Designing a minibinder against a DUF3168 domain

How does a small protein hold on to a surface that is part grease and part bare backbone? Our target, a DUF3168 domain-containing protein from Phascolarctobacterium, offers a strand with hydrophobic side chains and backbone groups available for hydrogen bonding, flanked by a helix end and glutamates. A binder has to cover the nonpolar parts while leaving the polar ones with partners.

The target sequence is: MIRTVPLTAVQAAVFKTLNDNLTGYPVMDDSTPFESGKLPGEEFVIIGGITAIPQGTKGNTALWETTVTLDVYSRYKGKKRVNEIVNEIVTVLTGVAGHGTFPLEGYSLIMLNIESVEARAEDWNDDEVWQHGIVRVAITVEQNKY

The 71-residue starting binder is: SLPAIFVKAVLNPNAVVNPRYWARRLGGRLQEFLEAVLEEARRQGLYTPEFVRRVRRRFEVFERRVRRFLQ

Backbone model:
Amino acid sequence: MIRTVPLTAVQAAVFKTLNDNLTGYPVMDDSTPFESGKLPGEEFVIIGGITAIPQGTKGNTALWETTVTLDVYSRYKGKKRVNEIVNEIVTVLTGVAGHGTFPLEGYSLIMLNIESVEARAEDWNDDEVWQHGIVRVAITVEQNKY
Amino acid sequence: SLPAIFVKAVLNPNAVVNPRYWARRLGGRLQEFLEAVLEEARRQGLYTPEFVRRVRRRFEVFERRVRRFLQ
């Protein structure tokens, strides 16, 4: 078996799952528009950093624990919209995992765990206030042999 | 190890296991797996009456869901 790393497979599966099931705001896998000052709208989700830690090997098993950070941004005054979007993300991810339909390529999903959720107000661009939701997700996978 | 991953799921009741994966990996050997989970709990120093009850309770739900994918 040729060993690979699950970074692209996990990022693609998260993107497809969120993009296919969330409506009304864009999901993107790169903060470049945010950093360049070209915001995609008043509500959006960025698939942030992904880490992958191998969980040891026993013969023919390649297990990885990956962690994905999802950043939710909303200009809505107050916490209503950012919290609704966080809840939708959590509902979609846990639903797809529990139904066995998380669309990994080359890997199999073992377990998905929402490690933390939070939301806070942030000052942007001379007193422009945005709500920033943060969802951290642990996604445990095994590399497929065939 | 898969028993260790299940122990993590017991410790974090919000964790979602993918029953399709576990059905393929374990097949019908679910009781054998439960014993491996309990032995892993012993190795981790978690083998208390309370934790064993949590394992058995979580395993009951897990077993029902996995069996639907074995048929």

The binder lays a loop, residues 15 to 18, along the target's L109 to N113, and its first, second and fourth helices touch the surroundings. Every structure and every change in binding described here comes from computer prediction, with nothing measured. Each mutant carries substitutions in the binder and is compared with the current lead, initially the starting design.

1. We begin with K8→R + V16→N. K8, in the first helix, forms a salt bridge with target E65 and rests against M111. V16, in the loop, touches target T94 and A97 and pairs its backbone with L112. The mutant is strongly disfavored by the calculation. Arginine keeps the salt bridge but leaves M111, while asparagine adds a hydrogen bond to the L112 backbone and loses A97. A polar amide may suit this spot poorly, though either substitution could be responsible.

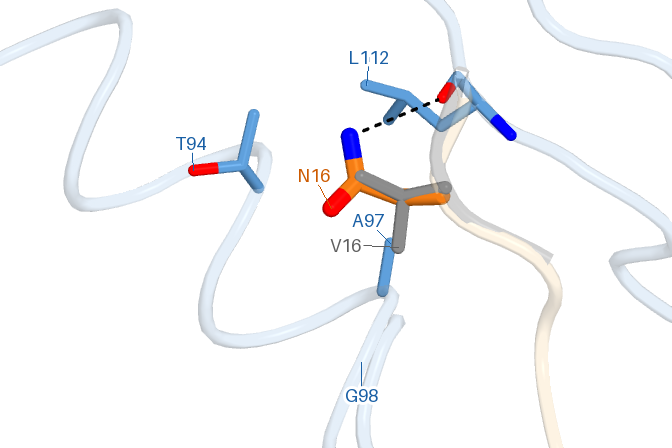
V16→N near target T94, A97 and L112, with the old side chain gray, the new one orange and target residues blue. The close-ups each come from a single predicted structure, whose polar contacts are dashed; only those that persist from model to model count as bonds in the text.

2. Next is V16→L + R24→S, changing the same valine along with a second-helix arginine that hydrogen-bonds to target S108. This pair underperforms badly in silico. Leucine keeps T94 and the backbone pairing but loses A97, and serine makes no lasting contact. Both replacements for valine give up A97, hinting that its compact, branched shape matters, although neither is tested alone.

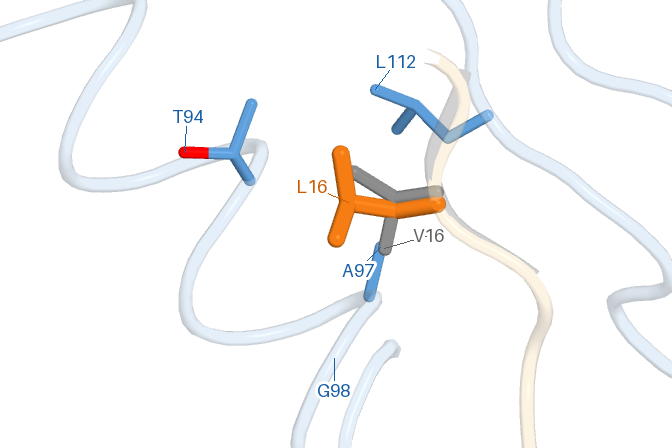
V16→L with target T94, A97, G98 and L112.

3. N12→Q lengthens a loop residue that only grazes target N113. The calculation is essentially indifferent, so the lead stays. Glutamine does settle against N113, but a touch between polar side chains at the margin probably adds little.

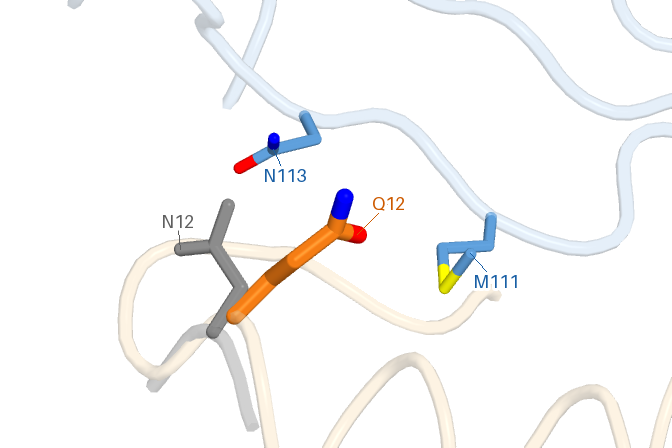
N12→Q beside target M111 and N113.

4. Now consider A15→S + N18→V, both in the loop. A15 sits against target M111 and N113. N18 touches L109, hydrogen-bonds to its backbone, and pairs its own backbone with I110. The combination is expected to hurt. Serine keeps alanine's contacts, and valine touches L109 and I110 and retains the backbone pairing, but it cannot make the side-chain hydrogen bond. Binder R20 also loses its bond to target G100, and binder Y21 slips off L109. The asparagine may help position the second helix, though serine could share the blame.

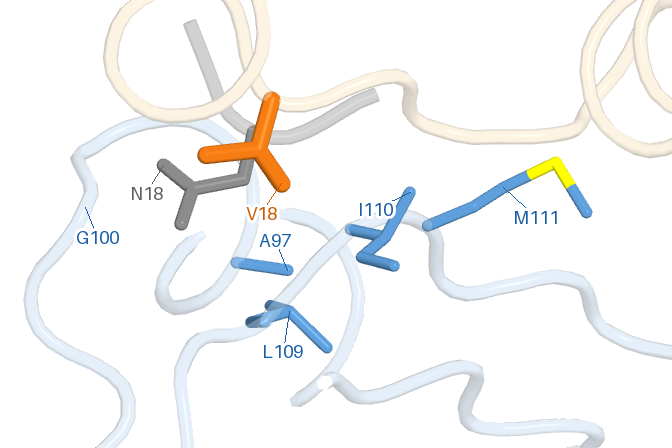
N18→V among target A97, G100, L109, I110 and M111.

5. K8→R + W22→F replaces the lysine that meets target E65 and M111, plus a second-helix tryptophan that lies against target I110 and hydrogen-bonds to its backbone. This mutant outperforms the start in silico and becomes the current lead. Phenylalanine stays on I110 without the hydrogen bond, and binder N18 gains contact with I110 too. Arginine here only brushes M111, with no salt bridge. The smaller ring may seat the binder more closely, but this pair alone cannot assign the credit.

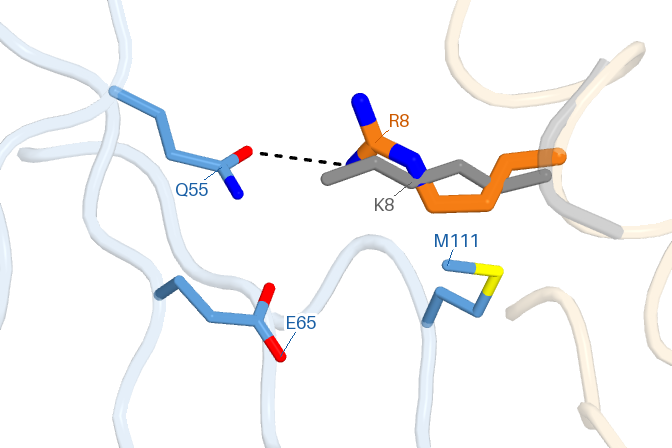
K8→R near target Q55, E65 and M111.

6. With R8 and F22 carried forward, we try A15→D. The alanine touches target M111 and N113, and its backbone now hydrogen-bonds to N113. The calculation disfavors the change heavily. Aspartate keeps both neighbors but loses that bond, and binder I5 and F22 come off target I110 while binder V17 leaves M111. New contacts form around target G98 to G100, from binder P19 and R65. The binder seems to tilt off the hydrophobic patch to accommodate the charge.

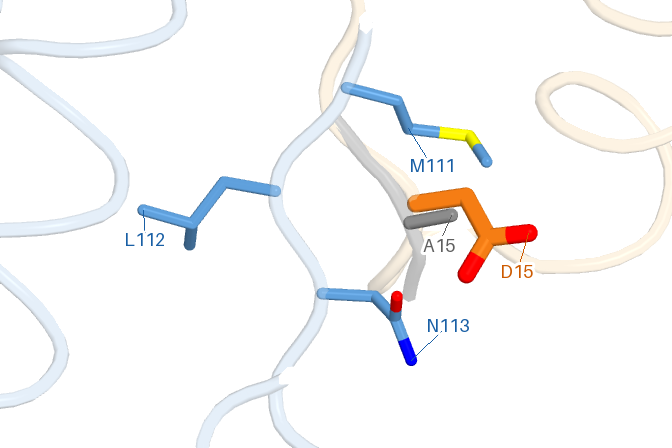
A15→D against target M111, L112 and N113.

7. N14→L alters a loop residue in only glancing contact with target L112 and N113. Predicted binding is about level, and the lead is retained. Leucine reaches target I114, while binder Y21 loses L109, so a gain in one place may be offset in another.

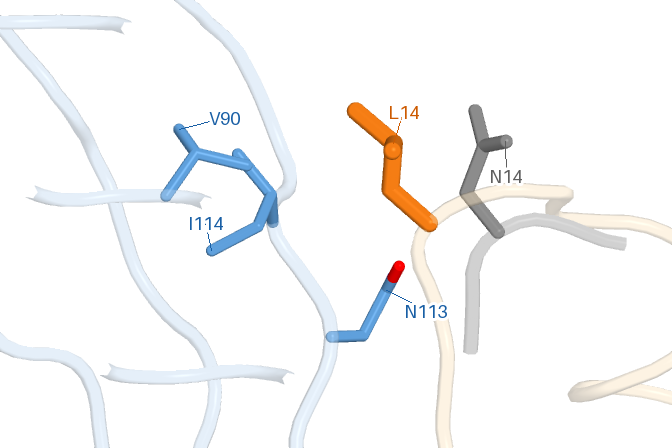
N14→L with target V90, N113 and I114.

8. R8→K restores the original lysine where arginine just skims target M111. The mutant performs much like the lead in silico, and we keep arginine. Lysine lies against M111 again, to no evident benefit. Because this mutant differs from the start only at position 22, it points to W22→F as the source of the gain in mutant 5.

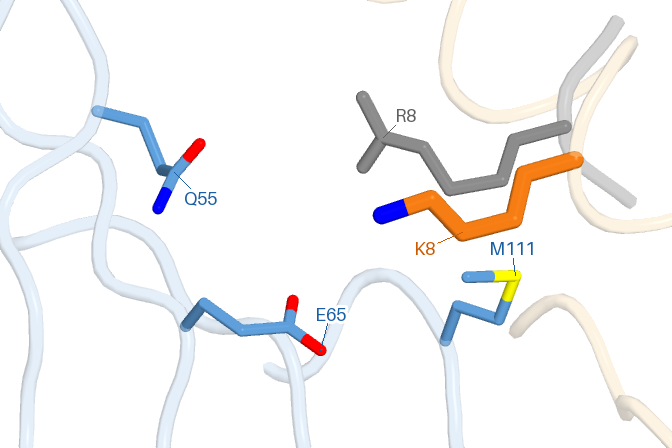
R8→K near target Q55, E65 and M111.

9. A15→E returns to the alanine that sits against target M111 and N113 and bonds to N113 through its backbone. It is expected to hurt severely. The pattern repeats that of aspartate: the bond disappears, binder I5, V17 and F22 lose their hydrophobic contacts, and binder P19 and R65 engage target G98 to G100. A longer reach does not rescue the carboxylate, suggesting that this position tolerates neither added bulk nor negative charge well, though the two effects are not separated.

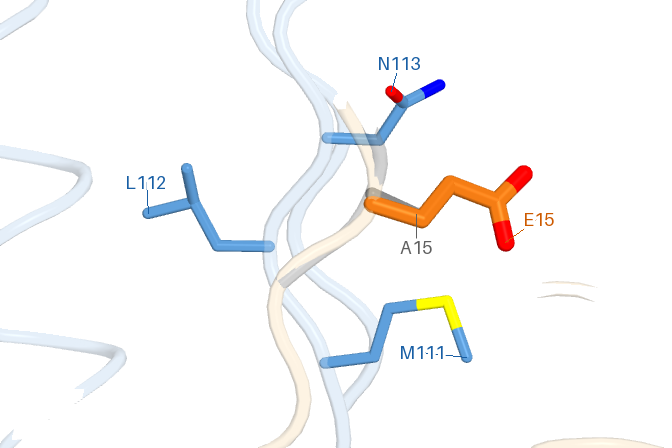
A15→E against target M111, L112 and N113.

10. P19→M + R20→S changes the start of the second helix. P19 rests on target G98, and R20 lies along target G100 and hydrogen-bonds to its backbone. The mutant falls far short of the lead in silico. Neither new residue holds a steady contact. Binder A15 loses its bond to target N113 and Y21 leaves L109, although binder N12 picks up N113. Proline may set the turn into the helix, and arginine suits the exposed carbonyls at a helix end, so either loss could be costly.

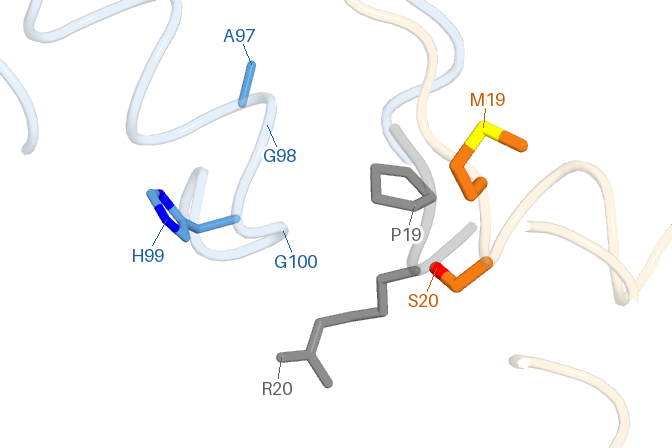
P19→M + R20→S facing target A97, G98, H99 and G100.

11. In R20→D + F22→Y, we replace the arginine bonded to target G100 and the phenylalanine lying on target I110. This is strongly disfavored by the calculation. Aspartate hardly reaches G100, and tyrosine stays on I110 while binder N18 loses its side-chain contact there. A short carboxylate cannot donate a hydrogen bond to a backbone carbonyl, which is one plausible cause, but the tyrosine may contribute.

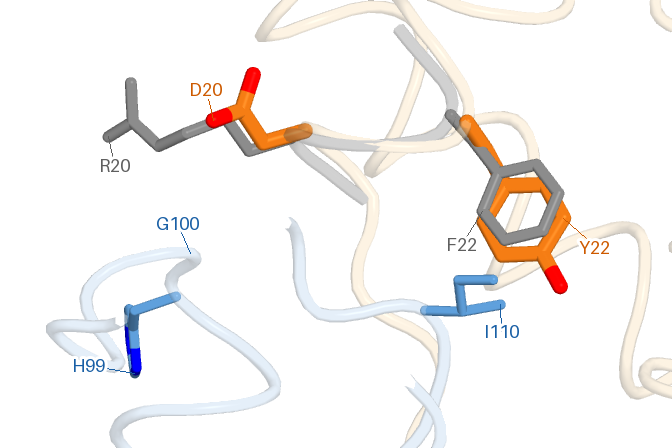
R20→D + F22→Y with target H99, G100 and I110.

12. F22→Y alone adds just a hydroxyl to the ring on target I110. It underperforms in silico, though less severely than the preceding pair, implying that R20→D carries its own penalty. The ring still touches I110, but binder N18 again loses its side-chain contact with that residue. Both tyrosine and tryptophan are larger and more polar than phenylalanine, so a plain ring may simply fit best.

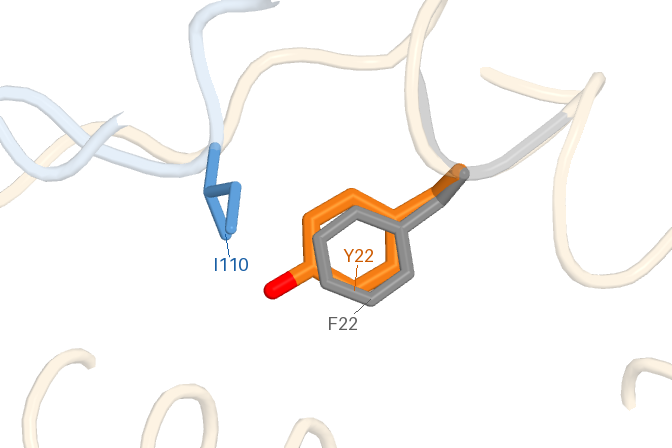
F22→Y beside target I110.

13. I5→W enlarges a first-helix residue that touches target I110 and M111. The calculation shows no real preference, and isoleucine stays. Tryptophan keeps those contacts and adds target T140, binder N14 pairs its backbone with target I114, and binder P19 reaches H99. These extra contacts do not explain the flat result.

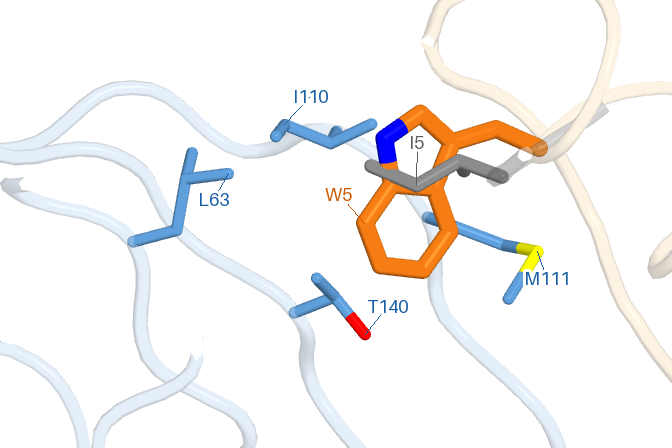
I5→W among target L63, I110, M111 and T140.

14. V17→L adds one carbon to the loop residue resting against target M111. The substitution is favored by the calculation, and this mutant becomes the current lead. Leucine has the same partner, so the contacts alone do not account for the gain. Perhaps the longer side chain fills the space beside the flexible methionine more completely.

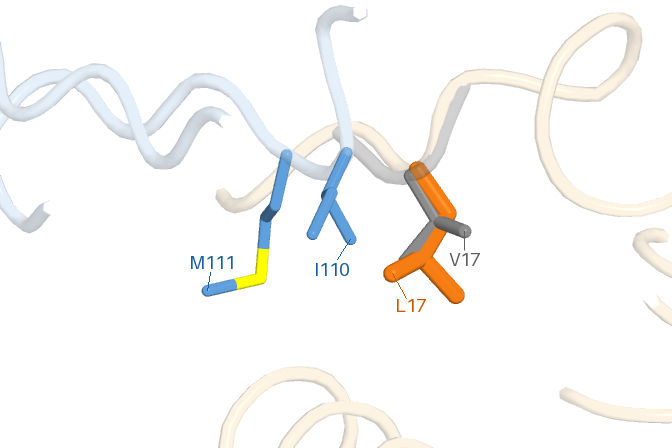
V17→L next to target I110 and M111.

15. With L17 now in place, we test R8→K + A9→Y in the first helix. In this lead R8 forms a salt bridge with target E65, and A9 scarcely meets target M111. The pair is expected neither to help nor to hurt, and is not kept. Lysine trades E65 for M111, and tyrosine makes no more contact than alanine, so its ring probably goes unused. Elsewhere, binder N12 gains target N113 and Y21 loses L109.

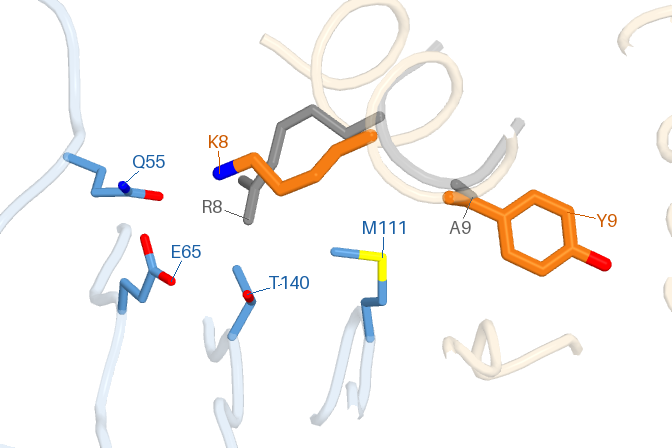
R8→K + A9→Y near target Q55, E65, M111 and T140.

16. R65→Q changes the binder's fourth helix. This arginine bonds to the backbone of target G98 in the starting design but has no stable contact in the current lead. The computed outcome is about the same, so arginine remains. Glutamine finds no partner either, consistent with a position on the fringe of the interface.

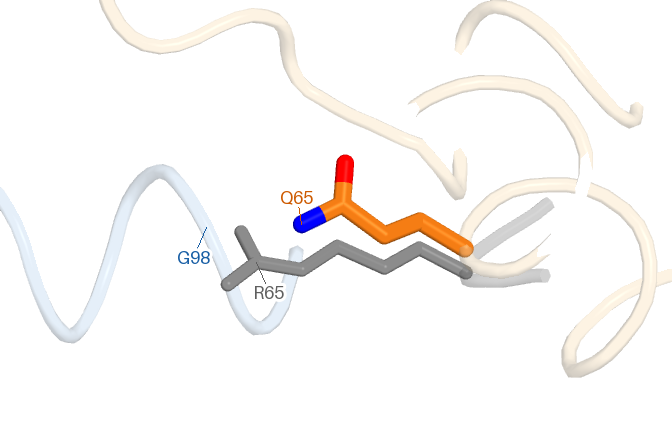
Binder R65→Q near target G98.

17. R8→K, now on its own in the L17 background, replaces the arginine paired with target E65. The calculation again finds little to choose between them, and the lead stands. Lysine contacts target M111 instead, suggesting that the salt bridge is dispensable or that the two interactions are worth about the same.

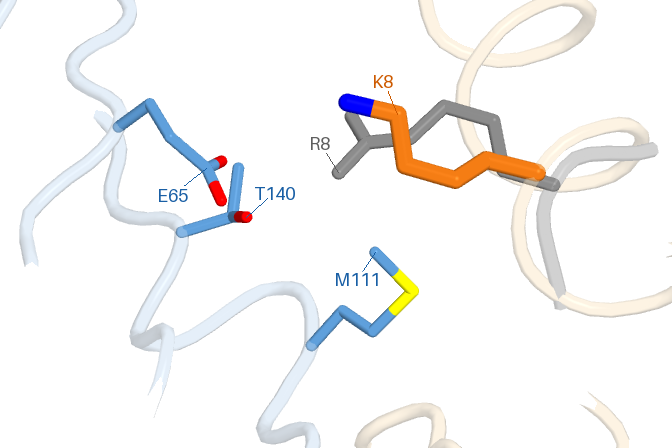
R8→K with target E65, M111 and T140.

18. R24→E reverses the charge of the residue that hydrogen-bonds to target S108. It roughly matches the lead in silico and is not adopted. Glutamate has no lasting contact with the target, so the bond to S108 seems to be worth little. That makes V16→L the likelier cause of the drop in mutant 2.

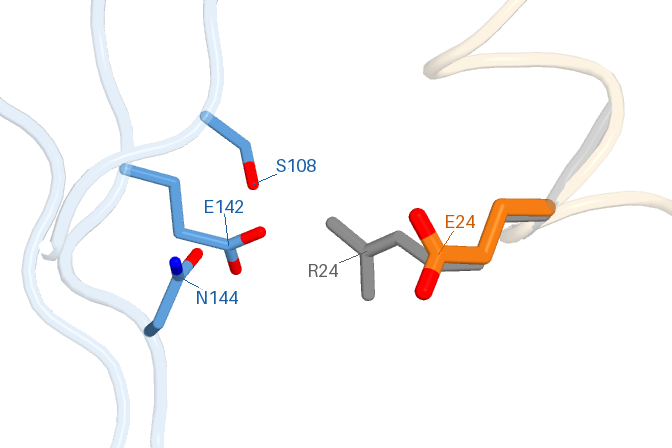
R24→E near target S108, E142 and N144.

19. F22→V + R25→K shrinks the ring on target I110 and swaps the second-helix arginine that forms a salt bridge with target E142. The mutant is expected to hurt binding substantially. Lysine preserves the salt bridge, but valine loses touch with the target. Binder L17 shifts from M111 to I110, and Y21 leaves L109. The space left by the ring is the likelier problem, although the substitutions are not separated.

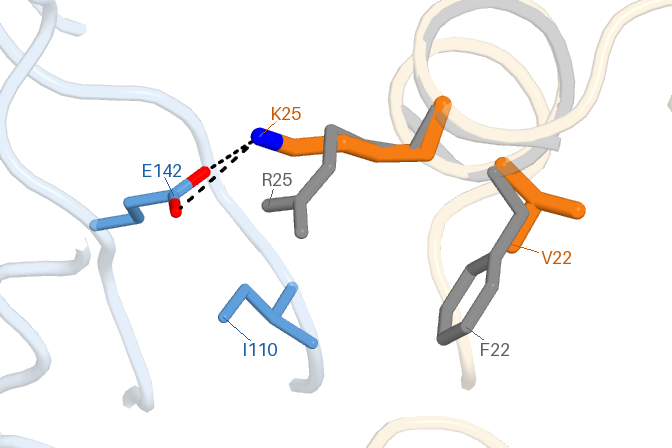
F22→V + R25→K with target I110 and E142.

The best design overall is mutant 14, carrying K8→R + V17→L + W22→F. It outperforms the start in silico, and its interface is predicted with confidence.

Its sequence is: SLPAIFVRAVLNPNAVLNPRYFARRLGGRLQEFLEAVLEEARRQGLYTPEFVRRVRRRFEVFERRVRRFLQ

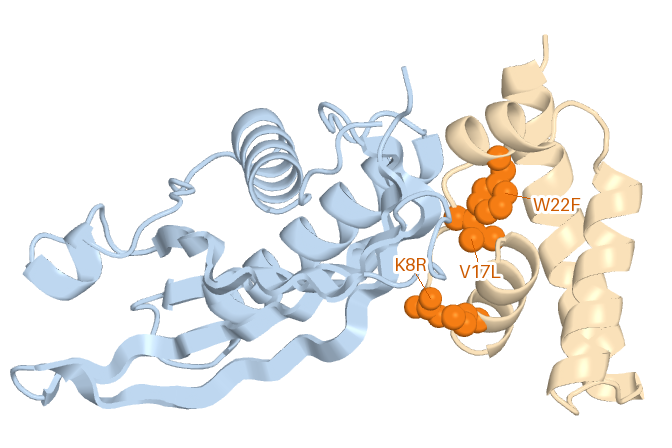
The final complex, with the target pale blue, the binder pale orange and the side chains that differ from the start as orange spheres.

So what does this target want? The predictions favor a binder loop that pairs its backbone with target I110 and L112, surrounded by closely fitted nonpolar side chains. On the binder, that means a small alanine at 15, leucine at 17 against target M111, and phenylalanine at 22 against target I110. Valine at 16, facing target T94 and A97, also looks worth keeping, though that evidence comes from double mutants.

Around this core, the predictions lean toward side chains that satisfy the target's backbone: binder N18 for L109 and binder R20 for G100, with P19 resting on G98. Binder Y21 and R25 engage target E142 in the final model, but their individual worth is untested. Binder positions 5, 8, 9, 12, 14, 24 and 65 accept the substitutions tried with little computed effect.

The things to avoid, by these predictions, are an acidic residue at 15 or 20, tyrosine or tryptophan at 22, and probably a small side chain at 22 or a longer or polar one at 16. Extra contacts at the rim bring no computed gain here, and the improvements appear to come from a better fit over the target's I110 and M111.